Mutations in an antibody Fv directed at a phage protein

The target was a phage protein from Cyanophyceae, possibly a single domain of it: MKQATIEALELAYLQLRRLCEDLYSASEIALDNDDFDDAVFLQSQADKLFEEAINLEYIISEQEAQ

The starting Fv (chains H: and L:, each numbered sequentially; target residues carry no prefix) was: VH: QVQLVQSGAEVKKPGSSVKVSCKASGGTFRRLVFSWVRQAPGQGLEWMGGIIPLLDKINYAQKFQGRVTITADESTSTAYMELSSLRSEDTAVYYCARGDISEPSGLDIWGQGTMVTVSS VL: DIQMTQSPSTLSASVGDRVTITCRASRDISFFLAWYQQKPGKAPKLLIYLAKFLQSGVPSRFSGSGSGTEFTLTISSLQPDDFATYYCQQSLLSTPGTFGGGTKVEIK

Predicted starting complex, target first:
Amino acid sequence: MKQATIEALELAYLQLRRLCEDLYSASEIALDNDDFDDAVFLQSQADKLFEEAINLEYIISEQEAQ
Amino acid sequence: QVQLVQSGAEVKKPGSSVKVSCKASGGTFRRLVFSWVRQAPGQGLEWMGGIIPLLDKINYAQKFQGRVTITADESTSTAYMELSSLRSEDTAVYYCARGDISEPSGLDIWGQGTMVTVSS
Amino acid sequence: DIQMTQSPSTLSASVGDRVTITCRASRDISFFLAWYQQKPGKAPKLLIYLAKFLQSGVPSRFSGSGSGTEFTLTISSLQPDDFATYYCQQSLLSTPGTFGGGTKVEIK
């Protein structure tokens, strides 16, 4: 894999983890405001992004393993 | 004020098993990632295994595969590590440590350690 | 499992010295590397995550660099509180999180 592609994937990983963090934070704020349905929805979306982040971690690791 | 509190020190005979508990307080248990790390006297850190409860994913270091079992109980906010077929070389301090899936950080909170002594 | 090799095993230094510790992975691990500090009788403390990001509360004299198979922890000006043992860890969640053998930083 080319170095530029590896760097793009690393950046995507960082951005994906930030999105996870933002959605988990938003879920906590919704919960504090008793917006329980919104809190559950936001948590569910954050969980999905975390799963994709772990998949991306694996992809980066497989491509860089030699 | 996130804390990990581990069960107390244990003295075990060769061939027996030990189960160490790690109770998490503070934070959101379902978002935690746990690792178990041991340190023999005067030696370095040795990663044994870890669990990501959200994904039901468990990894074990090859050295411990078949002897270690790691579980998590959300209802009590407690993670467990059980090591079987103990030998004298298993004498070590056993740490639990955690990360949080909402942060890209590593193992940012560690328990106090549990001394396990294996002697005949 | 990915093997992590630290060097040196022991390092003698004086307060104010620039200290450099290296870690090599047995395969390319991208930036999935963490650094920890441990003092005798204490649990390890996270310093650096994803090779270069400083954990909250860690003094700015600590820095990390590297990617792929070679990584460096640097202490720009060693302080009395920094005499400790340092460990690198391969931090991929999908694989065993192997530690390096450690580097003990001792007072000269």

All structures were computed rather than measured, so every effect on binding is a prediction.

The first variant, H:R31W+L:L50S, was predicted to be severely damaging. In the starting design, H:R31 in CDR-H1 lay against Y24 and formed a salt bridge with E28, while L:L50 in CDR-L2 rested on Y13. The variant could not be placed reliably on the target, leaving its contacts, and the share of each mutation in the loss, unknown.

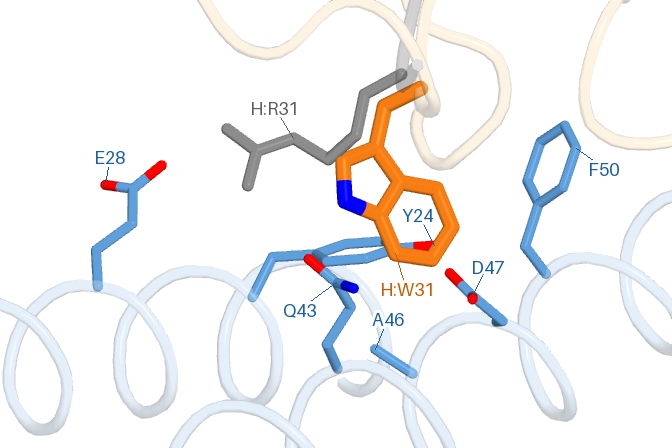
H:R31W laid onto the earlier pose near Y24 and E28, with the old side chain gray, the new one orange and target residues blue. Each close-up shows one of several predicted models, with close polar atoms joined by dashes; some don't hold up in repeat predictions, and the text doesn't count them.

L:F31Y+L:S94T underperformed the starting design in silico. In CDR-L1, L:F31 had covered E10, Y13 and L14, whereas tyrosine kept only E10. Threonine in CDR-L3 preserved the hydrogen bonds to E57 and reached Y58. Although contacts appeared elsewhere with I54 and S61, other light-chain residues lost their hold on Y13, L14 and I60, suggesting that reduced hydrophobic packing outweighed the additions.

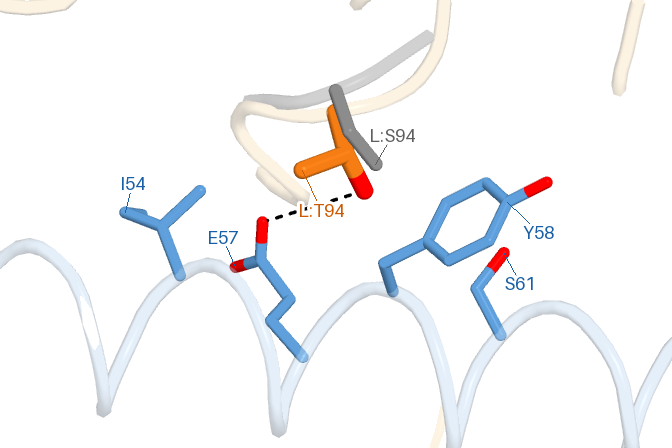
L:S94T with target residues I54, E57, Y58 and S61.

H:R31H alone was predicted to bind worse. Histidine stayed against Y24 but gave up the salt bridge to E28. Being shorter than arginine and mostly neutral, it was probably a poorer partner for that carboxylate.

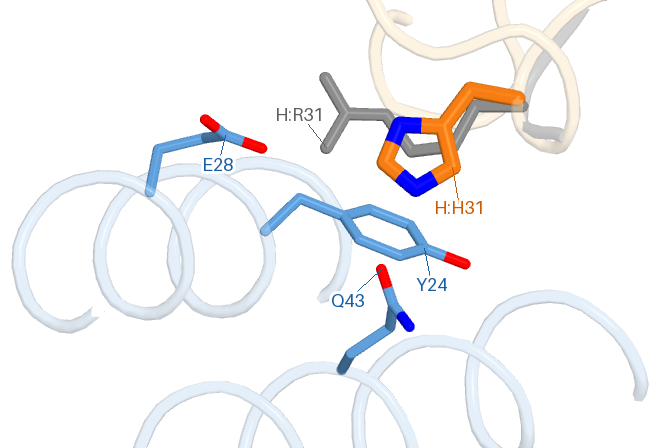
H:R31H with target residues Y24, E28 and Q43.

H:R30Y+H:I101L gave a predicted loss. In CDR-H1, tyrosine exchanged the salt bridge to D47 for hydrogen bonds and packing with Q43 and D47. In CDR-H3, leucine retained F50 and the backbone hydrogen bond to R17 but left Y24. The H:L55 contact with F50 and a hydrogen bond from L:S94 to E57 also disappeared. Either the missing charge pair or the looser packing could have been responsible.

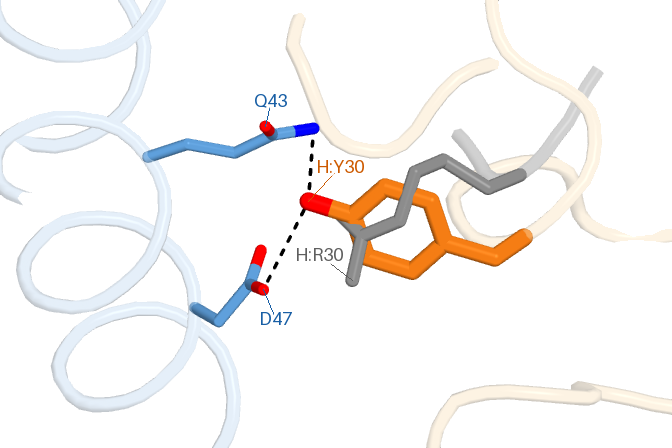
H:R30Y with target residues Q43 and D47.

H:I101V+L:R27K was predicted to be advantageous and became the current lead. The smaller valine, β-branched like isoleucine, preserved the contacts with R17, Y24 and F50. In CDR-L1, lysine formed a salt bridge with E62, where arginine had found no stable partner. Elsewhere, H:L54 reached F50 and L:S94 lost a hydrogen bond to E57. The new charge pair was a plausible source of the gain, although neither mutation was tested alone.

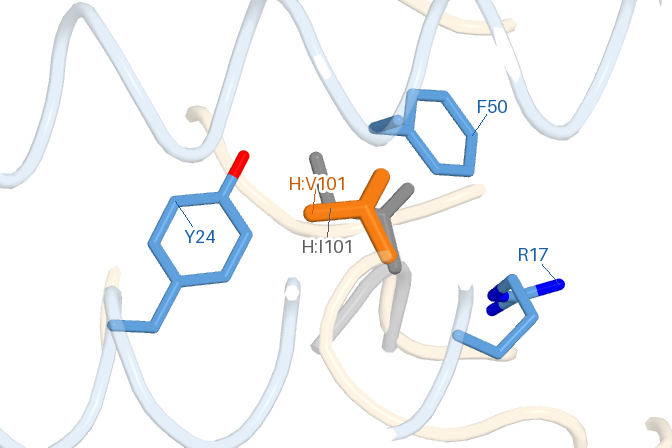
H:I101V with target residues R17, Y24 and F50.

L:L50F was predicted to be tolerated, leaving binding about level, and was not kept. The larger ring touched L14 as well as Y13, but L:F53 lost its own contact with L14, so one hydrophobic residue may simply have stood in for another. Added hydrogen bonds from H:S105 to R17 and from L:S94 to E57 brought no evident benefit.

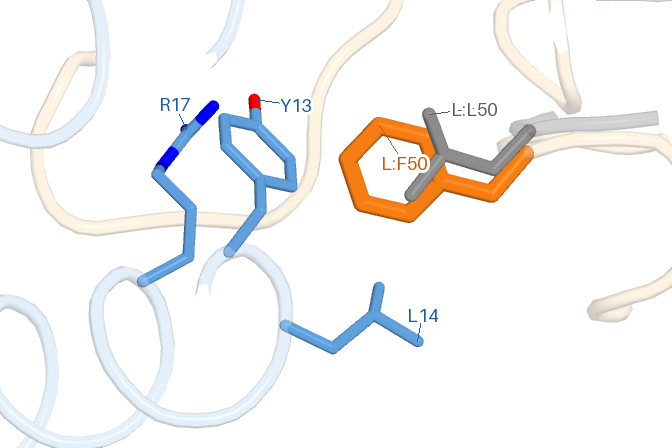
L:L50F with target residues Y13, L14 and R17.

The CDR-L1 pair L:D28E+L:F31Y was predicted to be harmful. Either acidic residue at L:28 only grazed the target's C-terminal end. Tyrosine hydrogen-bonded to the E10 backbone and lay against E10 and Y13, but no longer met L14. Both variants carrying L:F31Y lost that contact, hinting that a hydroxyl suited this patch poorly, though each included a second mutation.

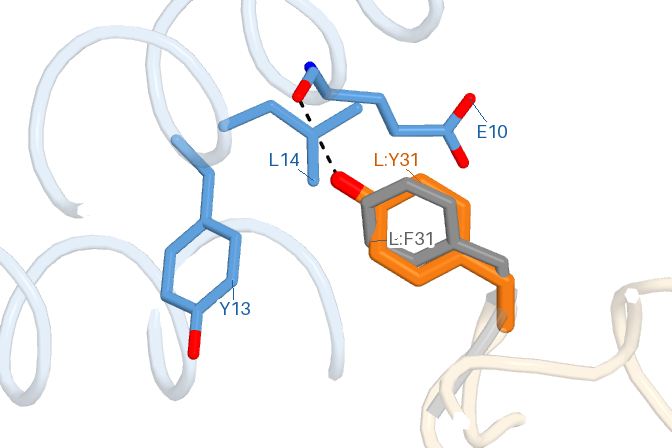
L:F31Y with target residues E10, Y13 and L14.

L:T95K outperformed the current lead in silico and was carried forward. Threonine at this CDR-L3 position had made no lasting contact. Lysine extended along Y58, S61 and E62, forming a hydrogen bond with S61 and a salt bridge with E62. Its long aliphatic stem and charged tip appeared well matched to an aromatic ring beside an acid. Meanwhile, L:S94 added contacts with E57 and Y58 and H:L55 reached I54, while L:L50 and L:F53 lost Y13 and L14.

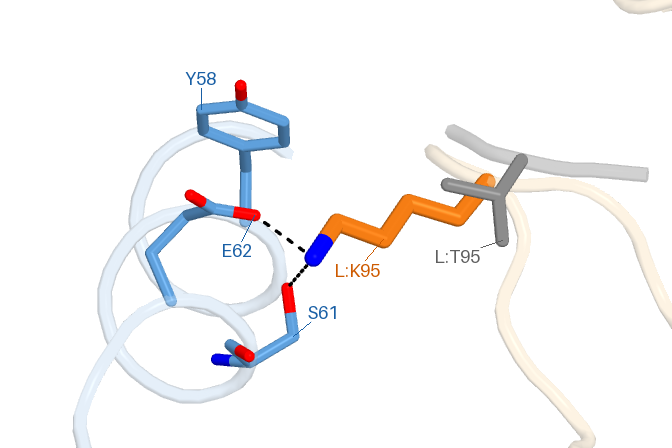
L:T95K with target residues Y58, S61 and E62.

In CDR-H3, H:G106E+H:L107Y produced a predicted gain, and both mutations joined the current lead. Neither original residue had engaged the target consistently. Glutamate now formed a salt bridge with R17, offering a countercharge to an arginine already held by the loop's backbone, and L:L50 and L:F53 regained Y13 and L14. H:Y107 made no stable target contact, so the salt bridge was the likelier explanation, but an indirect effect of the tyrosine could not be excluded.

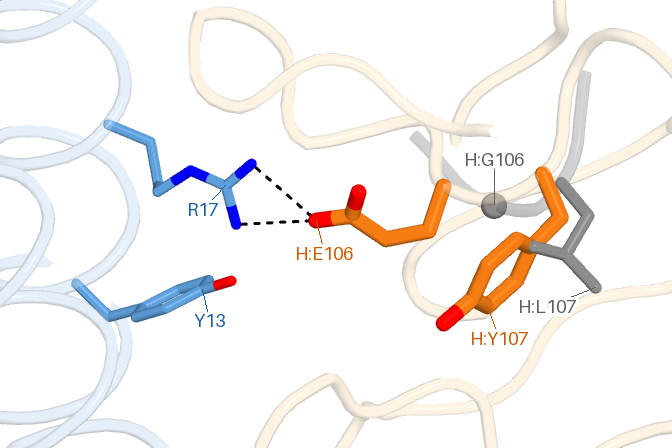
H:G106E+H:L107Y with target residues Y13 and R17.

L:L93I+L:K95L, both in CDR-L3, was predicted to bind far worse. Isoleucine kept the packing on F50 and I54 and the backbone hydrogen bond to E57. Leucine at L:95, however, retained none of lysine's interactions with Y58, S61 and E62, and the contacts of H:I52 with F50 and L:S94 with Y58 also vanished. Removal of the lysine was the more apparent cause, although L:L93I may have contributed.

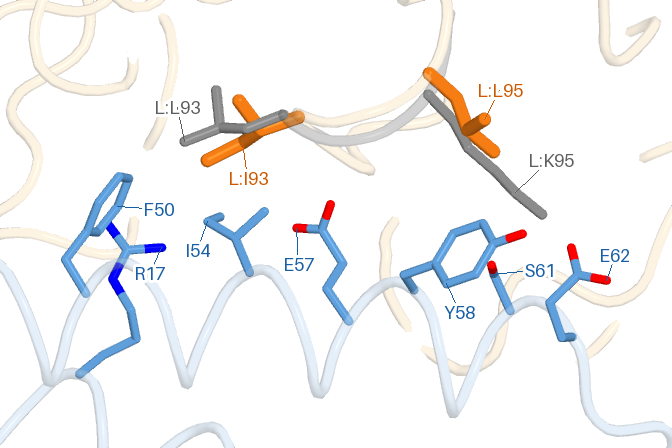
L:L93I+L:K95L with target residues F50, I54, E57, Y58, S61 and E62.

With H:S102N+H:E106N in CDR-H3, the design underperformed in silico. Asparagine at H:102 kept serine's contact with Y24 and added E21, while asparagine at H:106 only brushed R17. The shorter, neutral amide could not replace the salt bridge, which was consistent with a useful role for negative charge there.

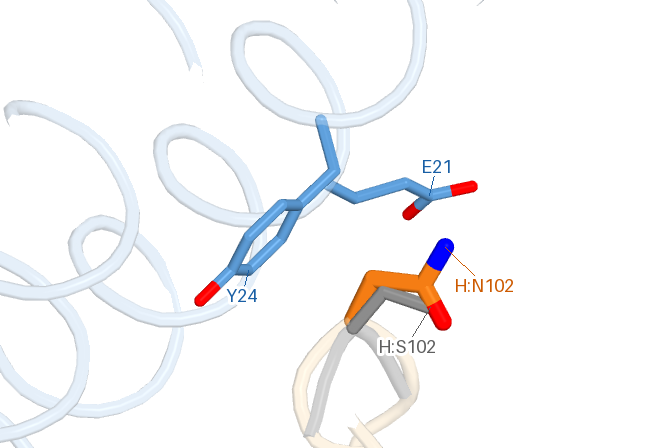
H:S102N with target residues E21 and Y24.

H:R31Y+L:K95Y led to a large predicted loss. The tyrosines maintained packing on Y24 and Y58, respectively, but the salt bridges to E28 and E62 both became hydrogen bonds, and L:95 no longer engaged S61. Neutral hydroxyls appeared to be poor substitutes for positive charges, though the cost could not be divided between the two sites.

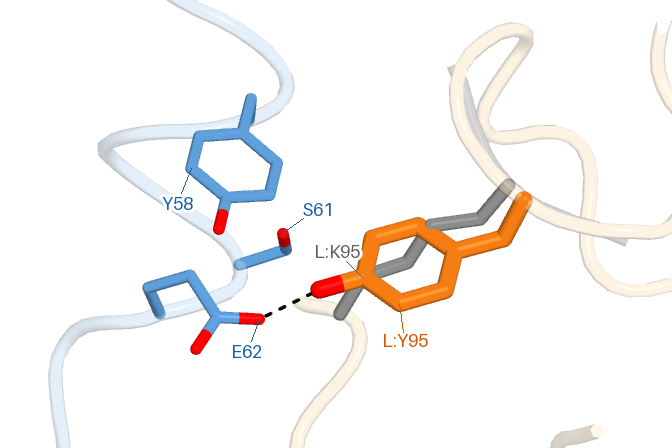
L:K95Y with target residues Y58, S61 and E62.

The single CDR-H2 mutation H:L54N was predicted to be highly damaging. Leucine had rested against D47 and F50, whereas asparagine offered only a hydrogen bond to D47. L:K95 also lost its packing on S61. Because leucine and asparagine are similar in size, the result pointed to a need for nonpolar surface beside F50.

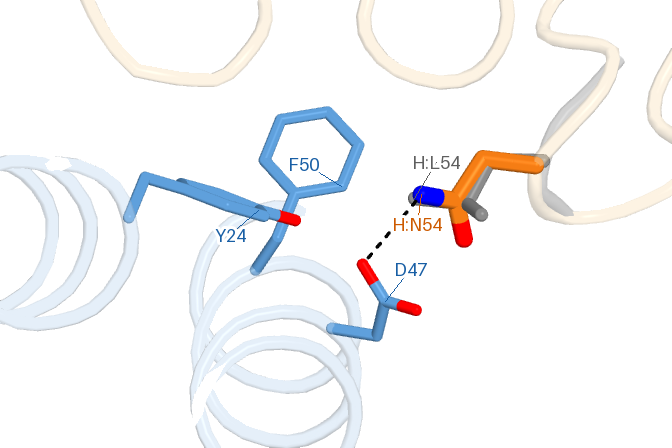
H:L54N with target residues Y24, D47 and F50.

H:R31K+L:L92T was predicted to bind worse than the current lead. Lysine preserved the salt bridge to E28 but lost Y24, perhaps for lack of arginine's flat guanidinium group. Threonine in CDR-L3 touched E57, as leucine had. Elsewhere, new contacts formed with I54 and E21, but H:V101 and H:P104 released R17, H:I52 left F50, and H:E106 came near the like-charged E57. These scattered changes could not be assigned to either mutation.

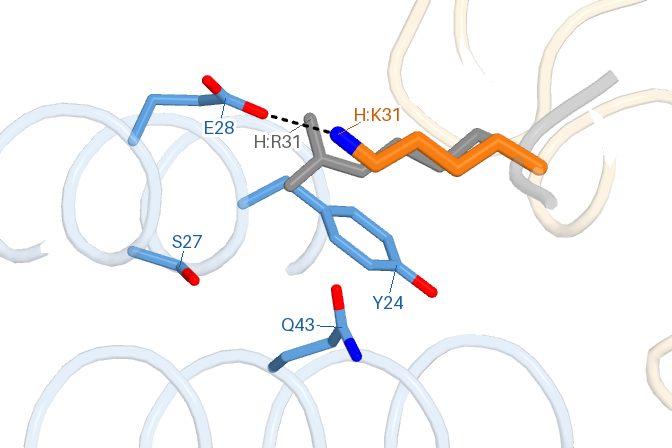
H:R31K with target residues Y24, S27, E28 and Q43.

L:F32K in CDR-L1 was predicted to be very harmful. Phenylalanine had spanned Y13, E57 and I60, while lysine kept only Y13 and formed no salt bridge with E57. In addition, L:L50 lost Y13, H:V101 and H:P104 lost R17, and H:E106 approached E57. The ring probably both filled a largely hydrophobic site and supported the surrounding loops.

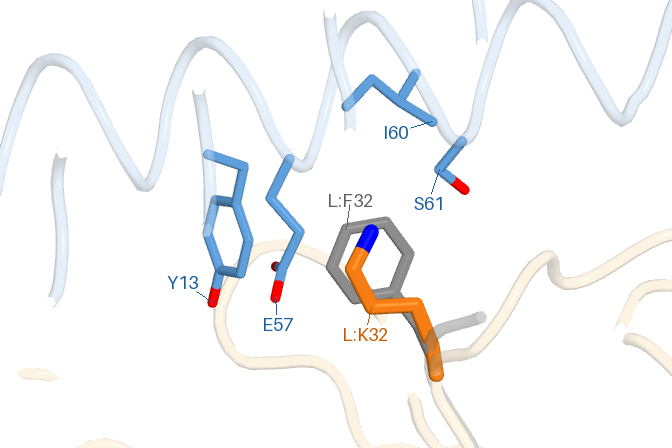
L:F32K with target residues Y13, E57, I60 and S61.

The best design overall carried H:I101V+H:G106E+H:L107Y+L:R27K+L:T95K. It was predicted to bind far better than the starting Fv, and its interface was modeled with confidence.

Its sequence was: VH: QVQLVQSGAEVKKPGSSVKVSCKASGGTFRRLVFSWVRQAPGQGLEWMGGIIPLLDKINYAQKFQGRVTITADESTSTAYMELSSLRSEDTAVYYCARGDVSEPSEYDIWGQGTMVTVSS VL: DIQMTQSPSTLSASVGDRVTITCRASKDISFFLAWYQQKPGKAPKLLIYLAKFLQSGVPSRFSGSGSGTEFTLTISSLQPDDFATYYCQQSLLSKPGTFGGGTKVEIK

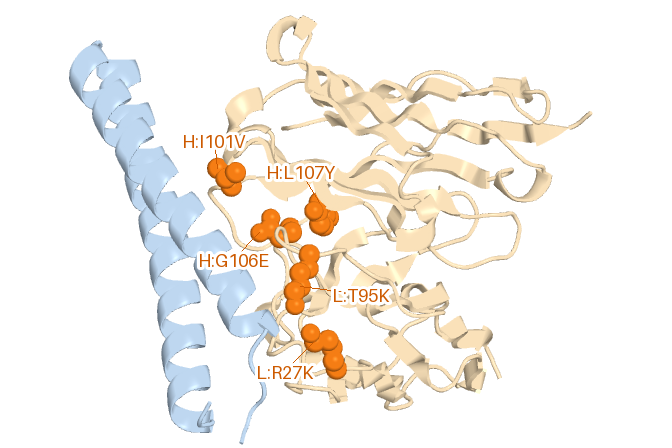
The final complex, with the target pale blue, the binder pale orange and side chains that differ from the start as orange spheres.

Taken together, the predictions favored a binder that covered the nonpolar patches of this helical surface and paired its charges. Hydrophobic side chains at H:I52, H:L54, H:L55, H:V101 and L:L93 surrounded F50, while the rings of L:F31 and L:F32 covered Y13, L14 and I60. Long basic residues suited the target's acids, with H:R30 at D47, H:R31 at E28 and against Y24, and L:K27 and L:K95 at E62, while the acidic H:E106 complemented R17. Single mutations gave the clearest support for arginine at H:31, leucine at H:54, phenylalanine at L:32 and lysine at L:95; the other preferences rested on paired mutations or modeled contacts alone. The predictions disfavored trading salt bridges for neutral hydrogen bonds, placing polar or charged side chains at H:54 or L:32 and, less certainly, adding a hydroxyl to L:F31.